Scientist: The target is a bacterial N-acetylhexosamine 1-kinase, possibly just one domain of it: MNVDLQHLAPHFQFRGPIMAAIPYGSGHINDTYKVTVEQGGQPVNYIVQRVNHKVFTKTAELMRNIQRVTEHIRRKLEAIPGSDPSRETLTLIPTTDNNCFYQDKDGNFWRTYIFIEKARTYDTVSSTEQARQAARAFGTFQGMLMDLPGGPLFETIPDFHHTPQRFKRLQDAIKTDSKNRAAKAAAEISFALKRGDSVATVVDGLAAGTLPWRVTHNDTKINNVMLNDDDGRGICVIDLDTVMPGSILYDFGDQVRTTTATAAEDEQDLSKVQFRLDMFEALIRGYLETAGSFLNDEEIRLLPFSGRLITFEIGIRFLTDYLEGDVYFKTHRPDHNLDRCRTQFEMVRQMEEKAEAMEKLLASCLKNR

The starting design is a 72-residue minibinder: SFPVFSEEDYREFARRFERENPGRADERSFQNALSDEADPIILRTREALKERGLDPSKFFLLLKDGELTLTA

Computed backbone of the complex, before any changes:
Amino acid sequence: MNVDLQHLAPHFQFRGPIMAAIPYGSGHINDTYKVTVEQGGQPVNYIVQRVNHKVFTKTAELMRNIQRVTEHIRRKLEAIPGSDPSRETLTLIPTTDNNCFYQDKDGNFWRTYIFIEKARTYDTVSSTEQARQAARAFGTFQGMLMDLPGGPLFETIPDFHHTPQRFKRLQDAIKTDSKNRAAKAAAEISFALKRGDSVATVVDGLAAGTLPWRVTHNDTKINNVMLNDDDGRGICVIDLDTVMPGSILYDFGDQVRTTTATAAEDEQDLSKVQFRLDMFEALIRGYLETAGSFLNDEEIRLLPFSGRLITFEIGIRFLTDYLEGDVYFKTHRPDHNLDRCRTQFEMVRQMEEKAEAMEKLLASCLKNR
Amino acid sequence: SFPVFSEEDYREFARRFERENPGRADERSFQNALSDEADPIILRTREALKERGLDPSKFFLLLKDGELTLTA
Repeated sequence: MNVDLQHLAPHFQFRGPIMAAIPYGSGHINDTYKVTVEQGGQPVNYIVQRVNHKVFTKTAELMRNIQRVTEHIRRKLEAIPGSDPSRETLTLIPTTDNNCFYQDKDGNFWRTYIFIEKARTYDTVSSTEQARQAARAFGTFQGMLMDLPGGPLFETIPDFHHTPQRFKRLQDAIKTDSKNRAAKAAAEISFALKRGDSVATVVDGLAAGTLPWRVTHNDTKINNVMLNDDDGRGICVIDLDTVMPGSILYDFGDQVRTTTATAAEDEQDLSKVQFRLDMFEALIRGYLETAGSFLNDEEIRLLPFSGRLITFEIGIRFLTDYLEGDVYFKTHRPDHNLDRCRTQFEMVRQMEEKAEAMEKLLASCLKNR
Repeated sequence: SFPVFSEEDYREFARRFERENPGRADERSFQNALSDEADPIILRTREALKERGLDPSKFFLLLKDGELTLTA
């Protein structure tokens, strides 16, 4: 933590000097600080972030997406009695030249949000109630953005969840075998190649119009929902760096992937990797509580499938990177991406085993609506 | 510069957190707890400066290397 944040004060519309800064958050992509400003005799807290422009290469477009999204949600919240827009959506603090980000002399991108008091994020789900609250929050987020004006958001990471393209790249990586790794991954390659028939389901639905294009978050982990300290309610969706046009099935599928596993994404002992059906039930119930009124029948029907699809997609991304020589995902040991692939494929296998139970849970949740 | 939350205070905090929360895989829980520990110290330092007739805006508190340090 060697960043001197005092040089940022004149570039943002703070109403006083920065008096304190502490590191805040567990993110590995952006650098996040809780910053205290002396404002009119009162300490006021902000979140100041350096955006990792090496990962988010279309940073100005990304910031425009965030601005459009958060301003629209604020407007909708202002029409809801009892809402608190300062806590229930991110609020960008403009720069002194009225932009939504500051670019410093070294090319770093900086942004500032209002700090959301008496709420926090968690890296792991500690209960089914937290899973339900997170799913409710993403449903509310998506619902508020159904009527976002001004046309589609920028696609800042093209084809992010284009599973057929991800699968084609895997097939090419297998054929090339440029790092001579295919033999060690033979079981994983076999697993993946057997599942090519369903990779286009969501892309085809979007193209045919049976699945609508919506605004999607694309990073629906528990740590991207702020939970209220007092009652655990999910009050704000954060980390909007991958908000783009897509299908809500991308969001729900990634929520299943990240919330239902008992083990870390890179667990080496596959006996520790378990799919939690109780967490899936909490996700389905929570999501339908806030999204059920706007989802069409095909979206609802595909919710269980989306878990397998996105888990499979992430697994083949790890396998492809392994075969290509670990060029995209950061690794800390030999075969780290293969370990990650193995956990995802084990989750897919278990979701396939429990597919009937997952469908029965969905049907049960729909009956009780 | 002057530490208002020393390296020893940080180590004591970290030992307490580990004892109360076994394992360190959940970095967010640690950062939440650290923010909760630091907030009252920041506020008390601000009030102490004001009580001494000093302008808090002329000072900066930074948490760096496990130490919360006041500089002018």

What does the site look like?

Colleague: The binder's second strand pairs with the target strand around Met19 and Ala21. Its second helix meets target Tyr24, Lys34 and Glu38, along with the loop from Arg120 to Asp123. Every structure and binding outcome here is a computed prediction, not a measurement. Each mutant is made from, and compared with, the best design so far, called the template.

Scientist: What does p.Ser35Asn do to the binder?

Colleague: It is predicted to be severely damaging. Binder Ser35, in the second helix, rests against target Tyr24 and hydrogen-bonds to Lys34. With asparagine, no reliable complex emerges. The larger amide may not fit where the small hydroxyl does.

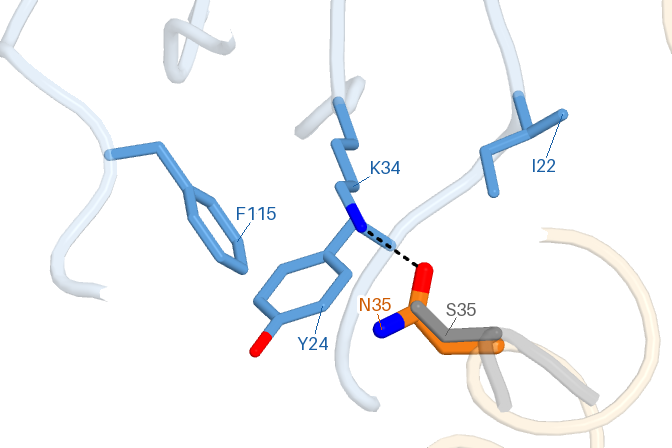
The p.Ser35Asn change, with the old side chain gray, the new one orange, and target residues including Tyr24 and Lys34 blue. Here and below, any dashes link polar atoms that lie close in one sampled model; a bond that most other predictions lack is treated as absent in the text.

Scientist: And p.Phe2Leu + p.Glu18Leu + p.Asn32His + p.Leu61Phe?

Colleague: Predicted binding is far weaker, and the binder's placement becomes uncertain. In the template, Phe2 and Glu18 have no lasting target contact, Asn32 meets target Arg120 and Thr121, and binder Leu61 lies in the paired strand. The interface changes are likelier culprits, but neither is isolated.

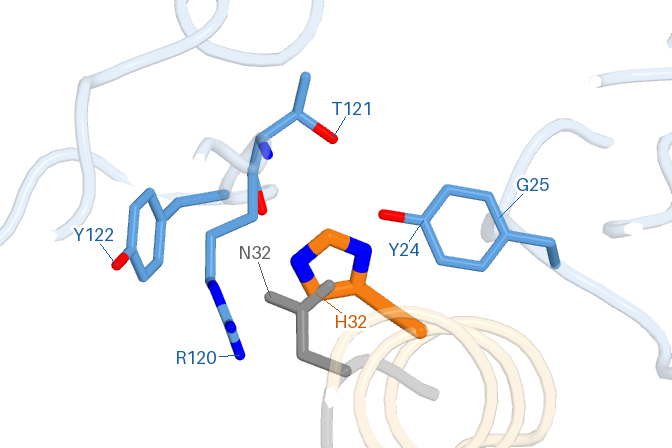
The p.Asn32His change, overlaid on the template's pose, near target Tyr24, Arg120 and Thr121.

Scientist: What about p.Leu62Phe?

Colleague: That is predicted to be very damaging. Binder Leu62 touches target Ala21 from the paired strand, and the mutant has no dependable docking arrangement. Both side chains are hydrophobic, so the ring's bulk or shape is probably the trouble.

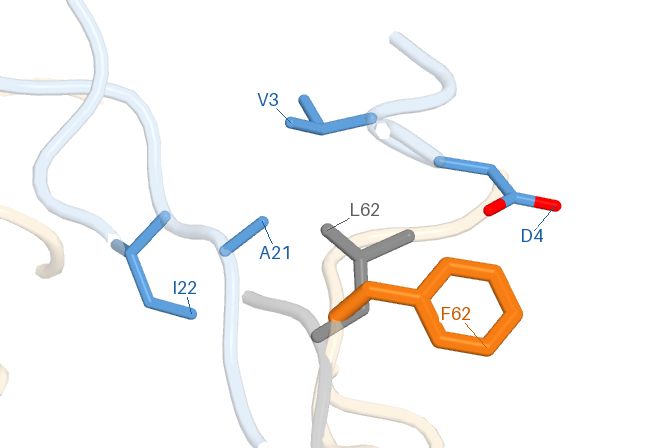
The p.Leu62Phe change beside target Val3, Asp4, Ala21 and Ile22.

Scientist: How does p.Arg28Met + p.Gln31Glu + p.Leu43Arg + p.Phe60Leu fare?

Colleague: Much weaker binding is predicted, with no trustworthy complex. Methionine cannot reproduce binder Arg28's side-chain hydrogen bond to target Thr121. Leucine may cover less of the patch under binder Phe60, which spans target Gln6 and Ile18 to Ala21. The new charges at binder positions 31 and 43 could also contribute.

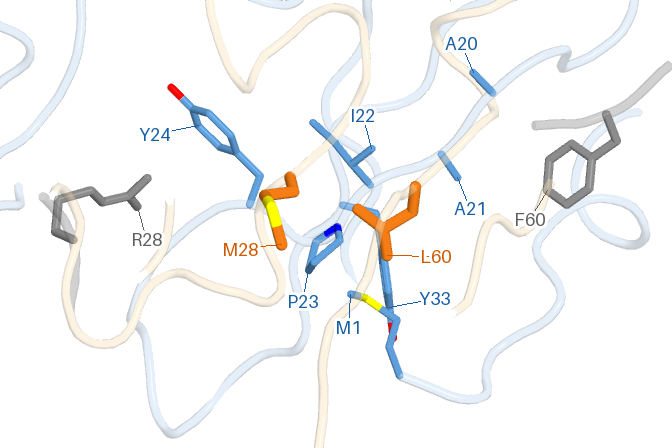
The p.Arg28Met + p.Phe60Leu changes, overlaid on the template's pose, with target Ala20 through Tyr24.

Scientist: What happens with p.Leu61Met?

Colleague: Predicted binding is far stronger, and this mutant becomes the template. Like leucine, binder Met61 makes backbone hydrogen bonds to target Met19 and Ala21 and lies against Ala20. The unchanged contacts don't explain the gain, though a flexible, unbranched side chain may settle better there.

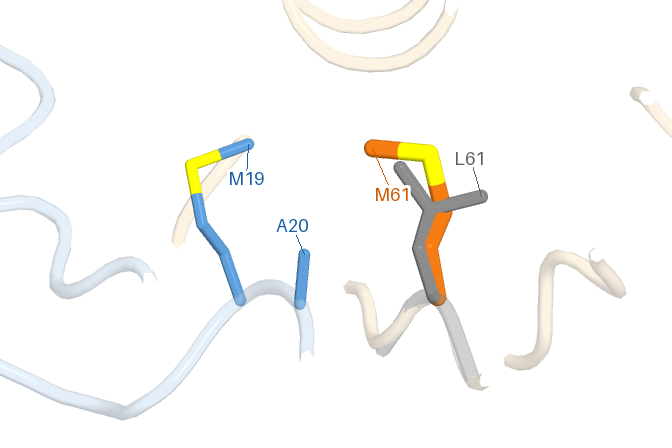
The p.Leu61Met change beside target Met19 and Ala20.

Scientist: And p.Arg28Ser + p.Met61Leu + p.Leu62Glu + p.Leu63Phe?

Colleague: The combination is predicted to be highly damaging, leaving the binding geometry unresolved. It undoes binder Met61, puts a charge where leucine meets target Ala21, and brings a ring to the contact with target Ile22 and Pro23. Disturbed strand packing is plausible, though the serine's share cannot be separated.

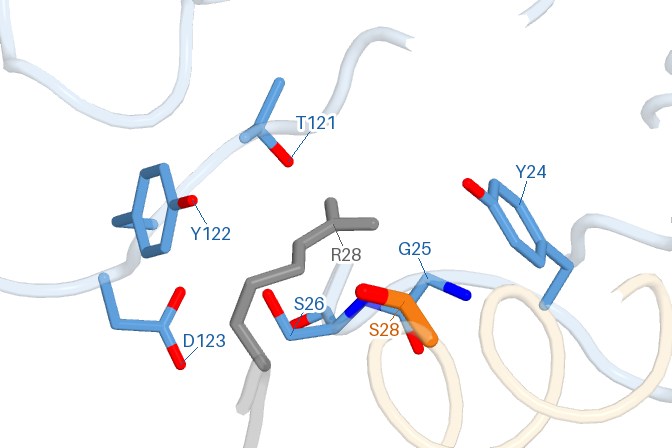
The p.Arg28Ser change, overlaid on the template's pose, near target Ser26, Thr121 and Asp123.

Scientist: What does p.Leu63Met do?

Colleague: It is predicted to be advantageous, so Met63 joins Met61 in the template. It keeps leucine's backbone hydrogen bond to target Ala21 and its packing against Ile22 and Pro23. With the same partners, a better fit from flexibility is only an inference.

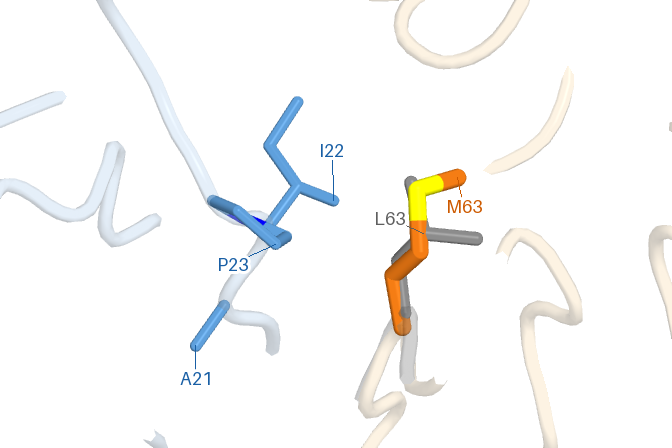
The p.Leu63Met change beside target Ala21, Ile22 and Pro23.

Scientist: What about p.Arg28Ser alone?

Colleague: Predicted binding is about the same, so the template keeps arginine. This helix position loses its salt bridge to target Asp123 and its contacts with Thr121, but serine hydrogen-bonds to target Ser26 and Asp123. New hydrogen bonds, from binder Glu27's backbone to target Asp123 and from binder Lys64 to target Asn2, may compensate.

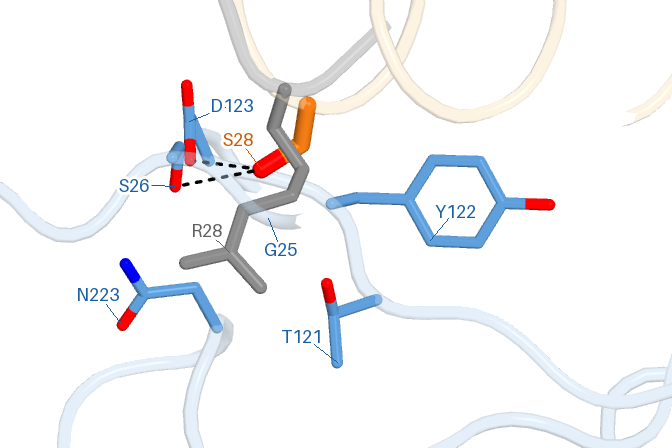
The p.Arg28Ser change among target Ser26, Thr121, Tyr122 and Asp123.

Scientist: And p.Arg28Ser + p.Ser29Glu + p.Asp36Glu + p.Met61Leu?

Colleague: Here predicted binding is weaker. Binder Glu29 gains packing against target Tyr122. Binder Glu36 preserves the salt bridge to target Arg120 but sits near the like charge of target Asp229, and binder Asn32 stops packing against that arginine. Repulsion and the loss of binder Met61 are both plausible costs.

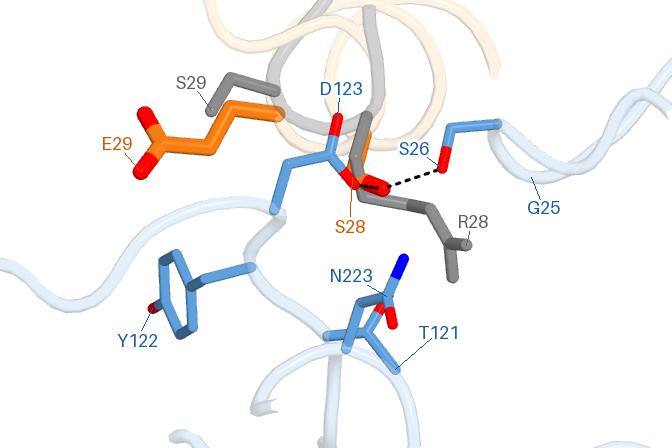
The p.Arg28Ser + p.Ser29Glu changes near target Thr121, Tyr122 and Asp123.

Scientist: How about p.Asp26Thr + p.Glu27Lys + p.Phe59Asn + p.Phe60Gly?

Colleague: That mutant is predicted to bind far more weakly, and it cannot be placed with confidence. Glycine removes the binder ring covering the target's Ile18 patch and may loosen the strand. Binder Phe59 only grazes the target, while the other changes alter charge near target Ser26 and Asp123, so blame remains uncertain.

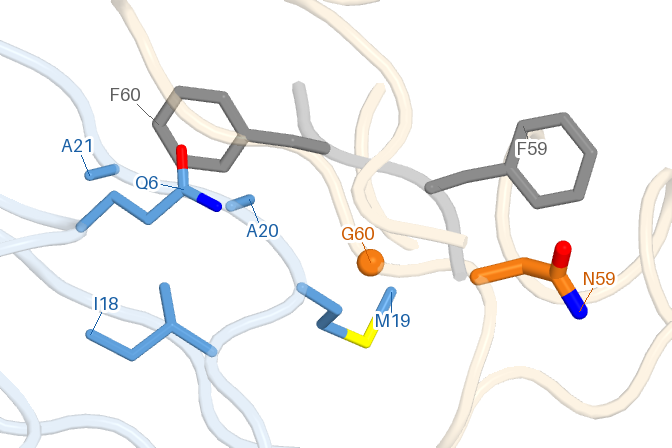
The p.Phe59Asn + p.Phe60Gly changes beside target Gln6 and Ile18 through Ala21.

Scientist: What comes of p.Asp26Asn + p.Gln31Pro + p.Ile42Leu + p.Pro56Ile?

Colleague: They are predicted to be severely damaging, with no credible bound structure. Binder Gln31 lies against target Tyr24 and Gly25, and proline, lacking a backbone amide hydrogen, could distort its helix. Reshaping binder Ile42, which touches target Ala20, or either loop change may matter too.

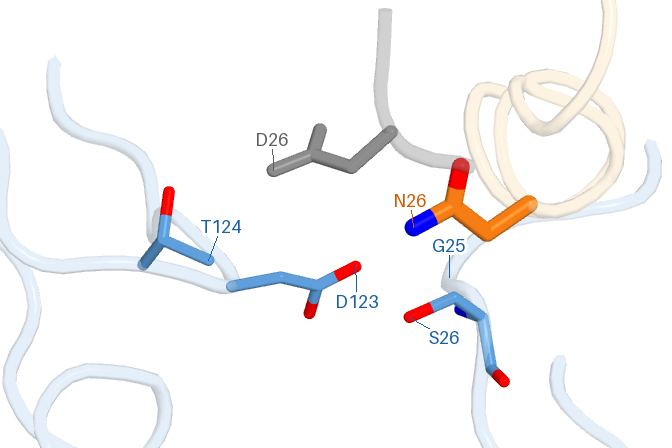
The p.Asp26Asn change, overlaid on the template's pose, near target Ser26, Asp123 and Thr124.

Scientist: And p.Arg28Asp + p.Ile42Lys + p.Phe59Trp + p.Leu68Val?

Colleague: Predicted binding is much weaker, and the new contacts cannot be read reliably. Aspartate would face target Asp123 with a like charge instead of a salt bridge, and lysine would bring charge to the nonpolar contact with target Ala20. Either could hurt, whereas binder Phe59 and Leu68 have little target contact to lose.

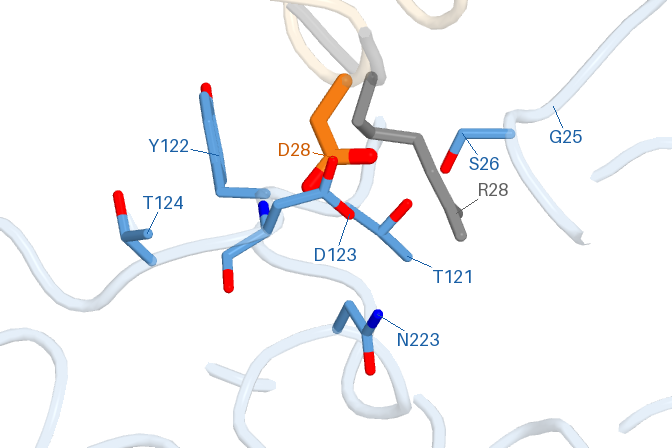
The p.Arg28Asp change, overlaid on the template's pose, near target Thr121, Tyr122 and Asp123.

Scientist: What about p.Glu27His + p.Arg28Tyr + p.Gln31Ile + p.Arg46His?

Colleague: These are predicted to be tolerated, without a clear gain, so the template stays. Salt bridges to target Asp123 and Glu38 disappear, but binder Tyr28 lies along target Thr121 to Asp123 and reaches Asn223. Binder His46 hydrogen-bonds to target Glu38, and binder His27 to target Gly25 and Asp123. Binder Ile31 keeps glutamine's packing. The trades appear to balance.

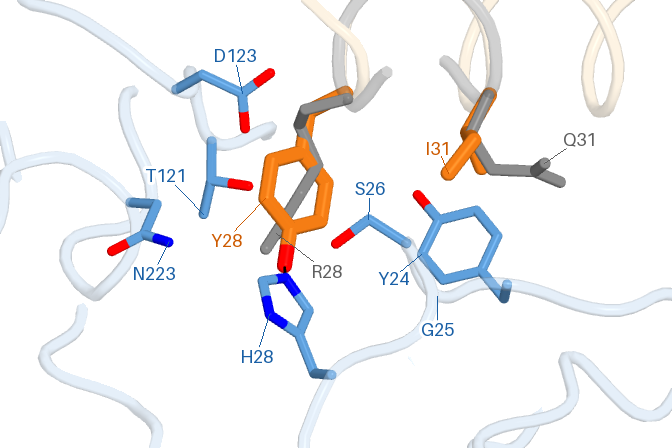
The p.Arg28Tyr + p.Gln31Ile changes near target Tyr24, Gly25, Asp123 and Asn223.

Scientist: How does p.Glu27Ala + p.Asn32Tyr + p.Ile42Met + p.Lys64Arg fare?

Colleague: Far weaker binding is predicted, with no settled orientation. Tyrosine may be too large where binder Asn32 meets target Arg120 and Thr121. But the side chains touching target Ser26 and Ala20 change too, as does the binder's peripheral Lys64, so the cause is open.

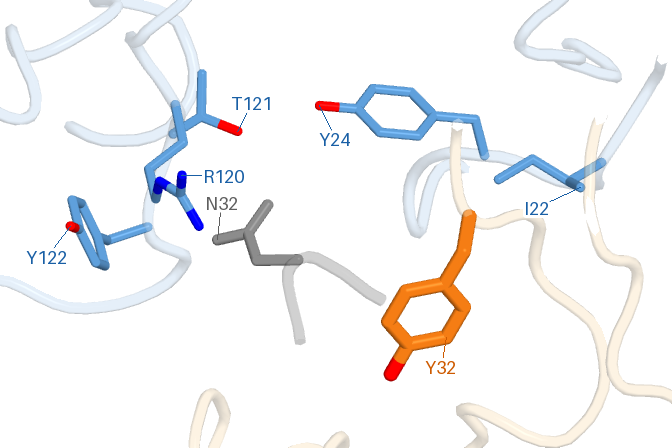
The p.Asn32Tyr change, overlaid on the template's pose, near target Tyr24, Arg120 and Thr121.

Scientist: And p.Arg28Ser + p.Gln31Ser + p.Asn32His + p.Ala38Leu?

Colleague: Together they are predicted to be advantageous, and all enter the template. Binder Ser28 gives up the salt bridge but hydrogen-bonds to target Ser26, Thr121 and Asp123. Binder Ser31 trades packing against target Tyr24 for a hydrogen bond to Gly25's backbone. Binder His32 keeps asparagine's contacts and adds packing and a hydrogen bond with target Tyr24. Binder Leu38 rests on target Ile22, which alanine scarcely reaches.

No single change earns the credit. Ser28 alone is neutral, and His32 also appears in a much poorer mutant, so context seems to matter.

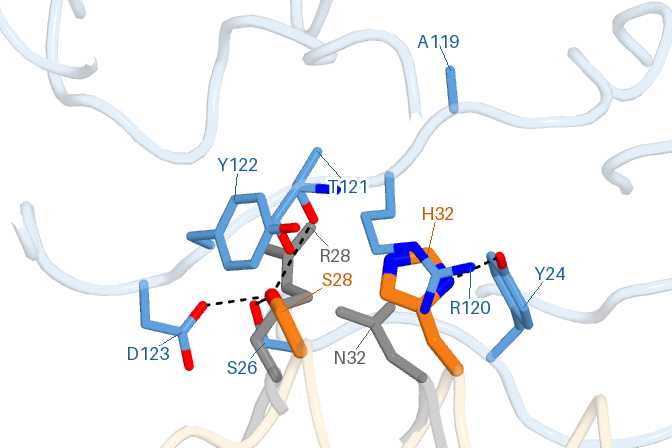
The p.Arg28Ser + p.Asn32His changes among target Tyr24, Ser26, Arg120, Thr121 and Asp123.

Scientist: What does p.Asp26Phe + p.Glu27Gln + p.Asp39Leu + p.Phe60Tyr do?

Colleague: Predicted binding is far weaker. Binder positions 26 and 27 lose their hydrogen bonds to target Asp123, and the latter also loses its bond to target His28. Binder Leu39 cannot keep the salt bridge to target Lys34. Binder Tyr60 still touches target Gln6 and Ile18, but no longer Ala20 or Ala21. These losses probably add up.

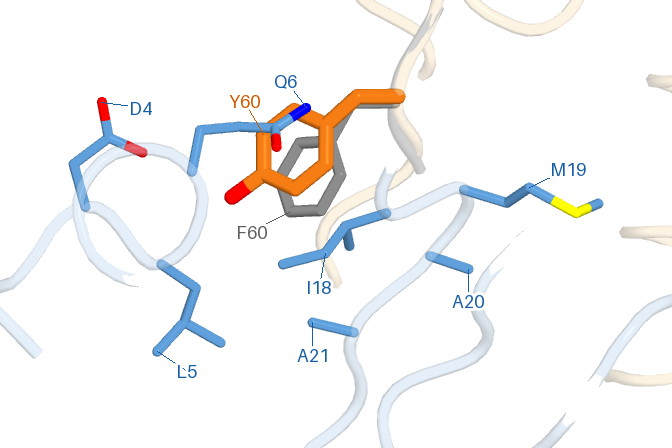
The p.Phe60Tyr change beside target Gln6, Ile18, Ala20 and Ala21.

Scientist: Which design comes out best overall?

Colleague: It carries p.Arg28Ser + p.Gln31Ser + p.Asn32His + p.Ala38Leu + p.Leu61Met + p.Leu63Met, with a confidently modelled interface and far stronger predicted binding than the start: SFPVFSEEDYREFARRFERENPGRADESSFSHALSDELDPIILRTREALKERGLDPSKFFMLMKDGELTLTA

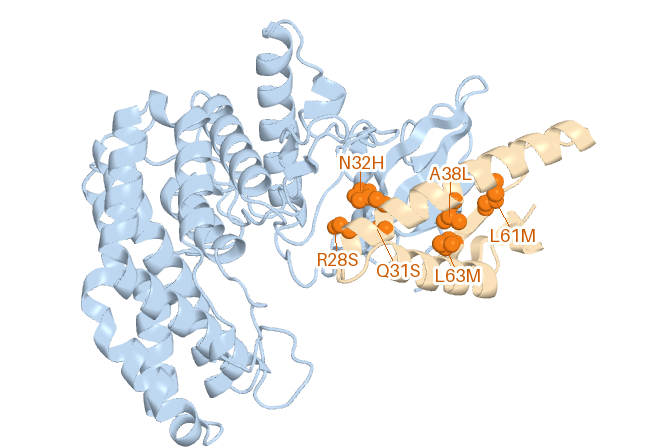
The whole final complex, with the target pale blue, the binder pale orange, and side chains differing from the start as orange spheres.

Scientist: So what does this target want from a binder?

Colleague: The predictions favor a hydrophobic strand paired with target Met19 and Ala21. Methionines at binder positions 61 and 63 each help individually, alongside Leu62 and the broadly packed Phe60.

On the helix, they favor small hydrogen-bonding side chains at binder positions 28, 31 and 35, histidine at 32 against target Tyr24, and leucine at 38 against target Ile22. The gain at 28, 31, 32 and 38 belongs to the group, and position 28 also accommodates larger residues. The favored binder keeps Asp26 and Glu27 by the target loops, nonpolar Ile42 on target Ala20, Asp39 opposite target Lys34, and a hydrogen-bond donor at 46 for target Glu38.

The clearest things to avoid in the binder are asparagine at 35 and phenylalanine at 62. Replacing Phe60 or Ile42, putting proline in the helix, and charging nonpolar contacts also look unfavorable, though that evidence comes only from combined changes.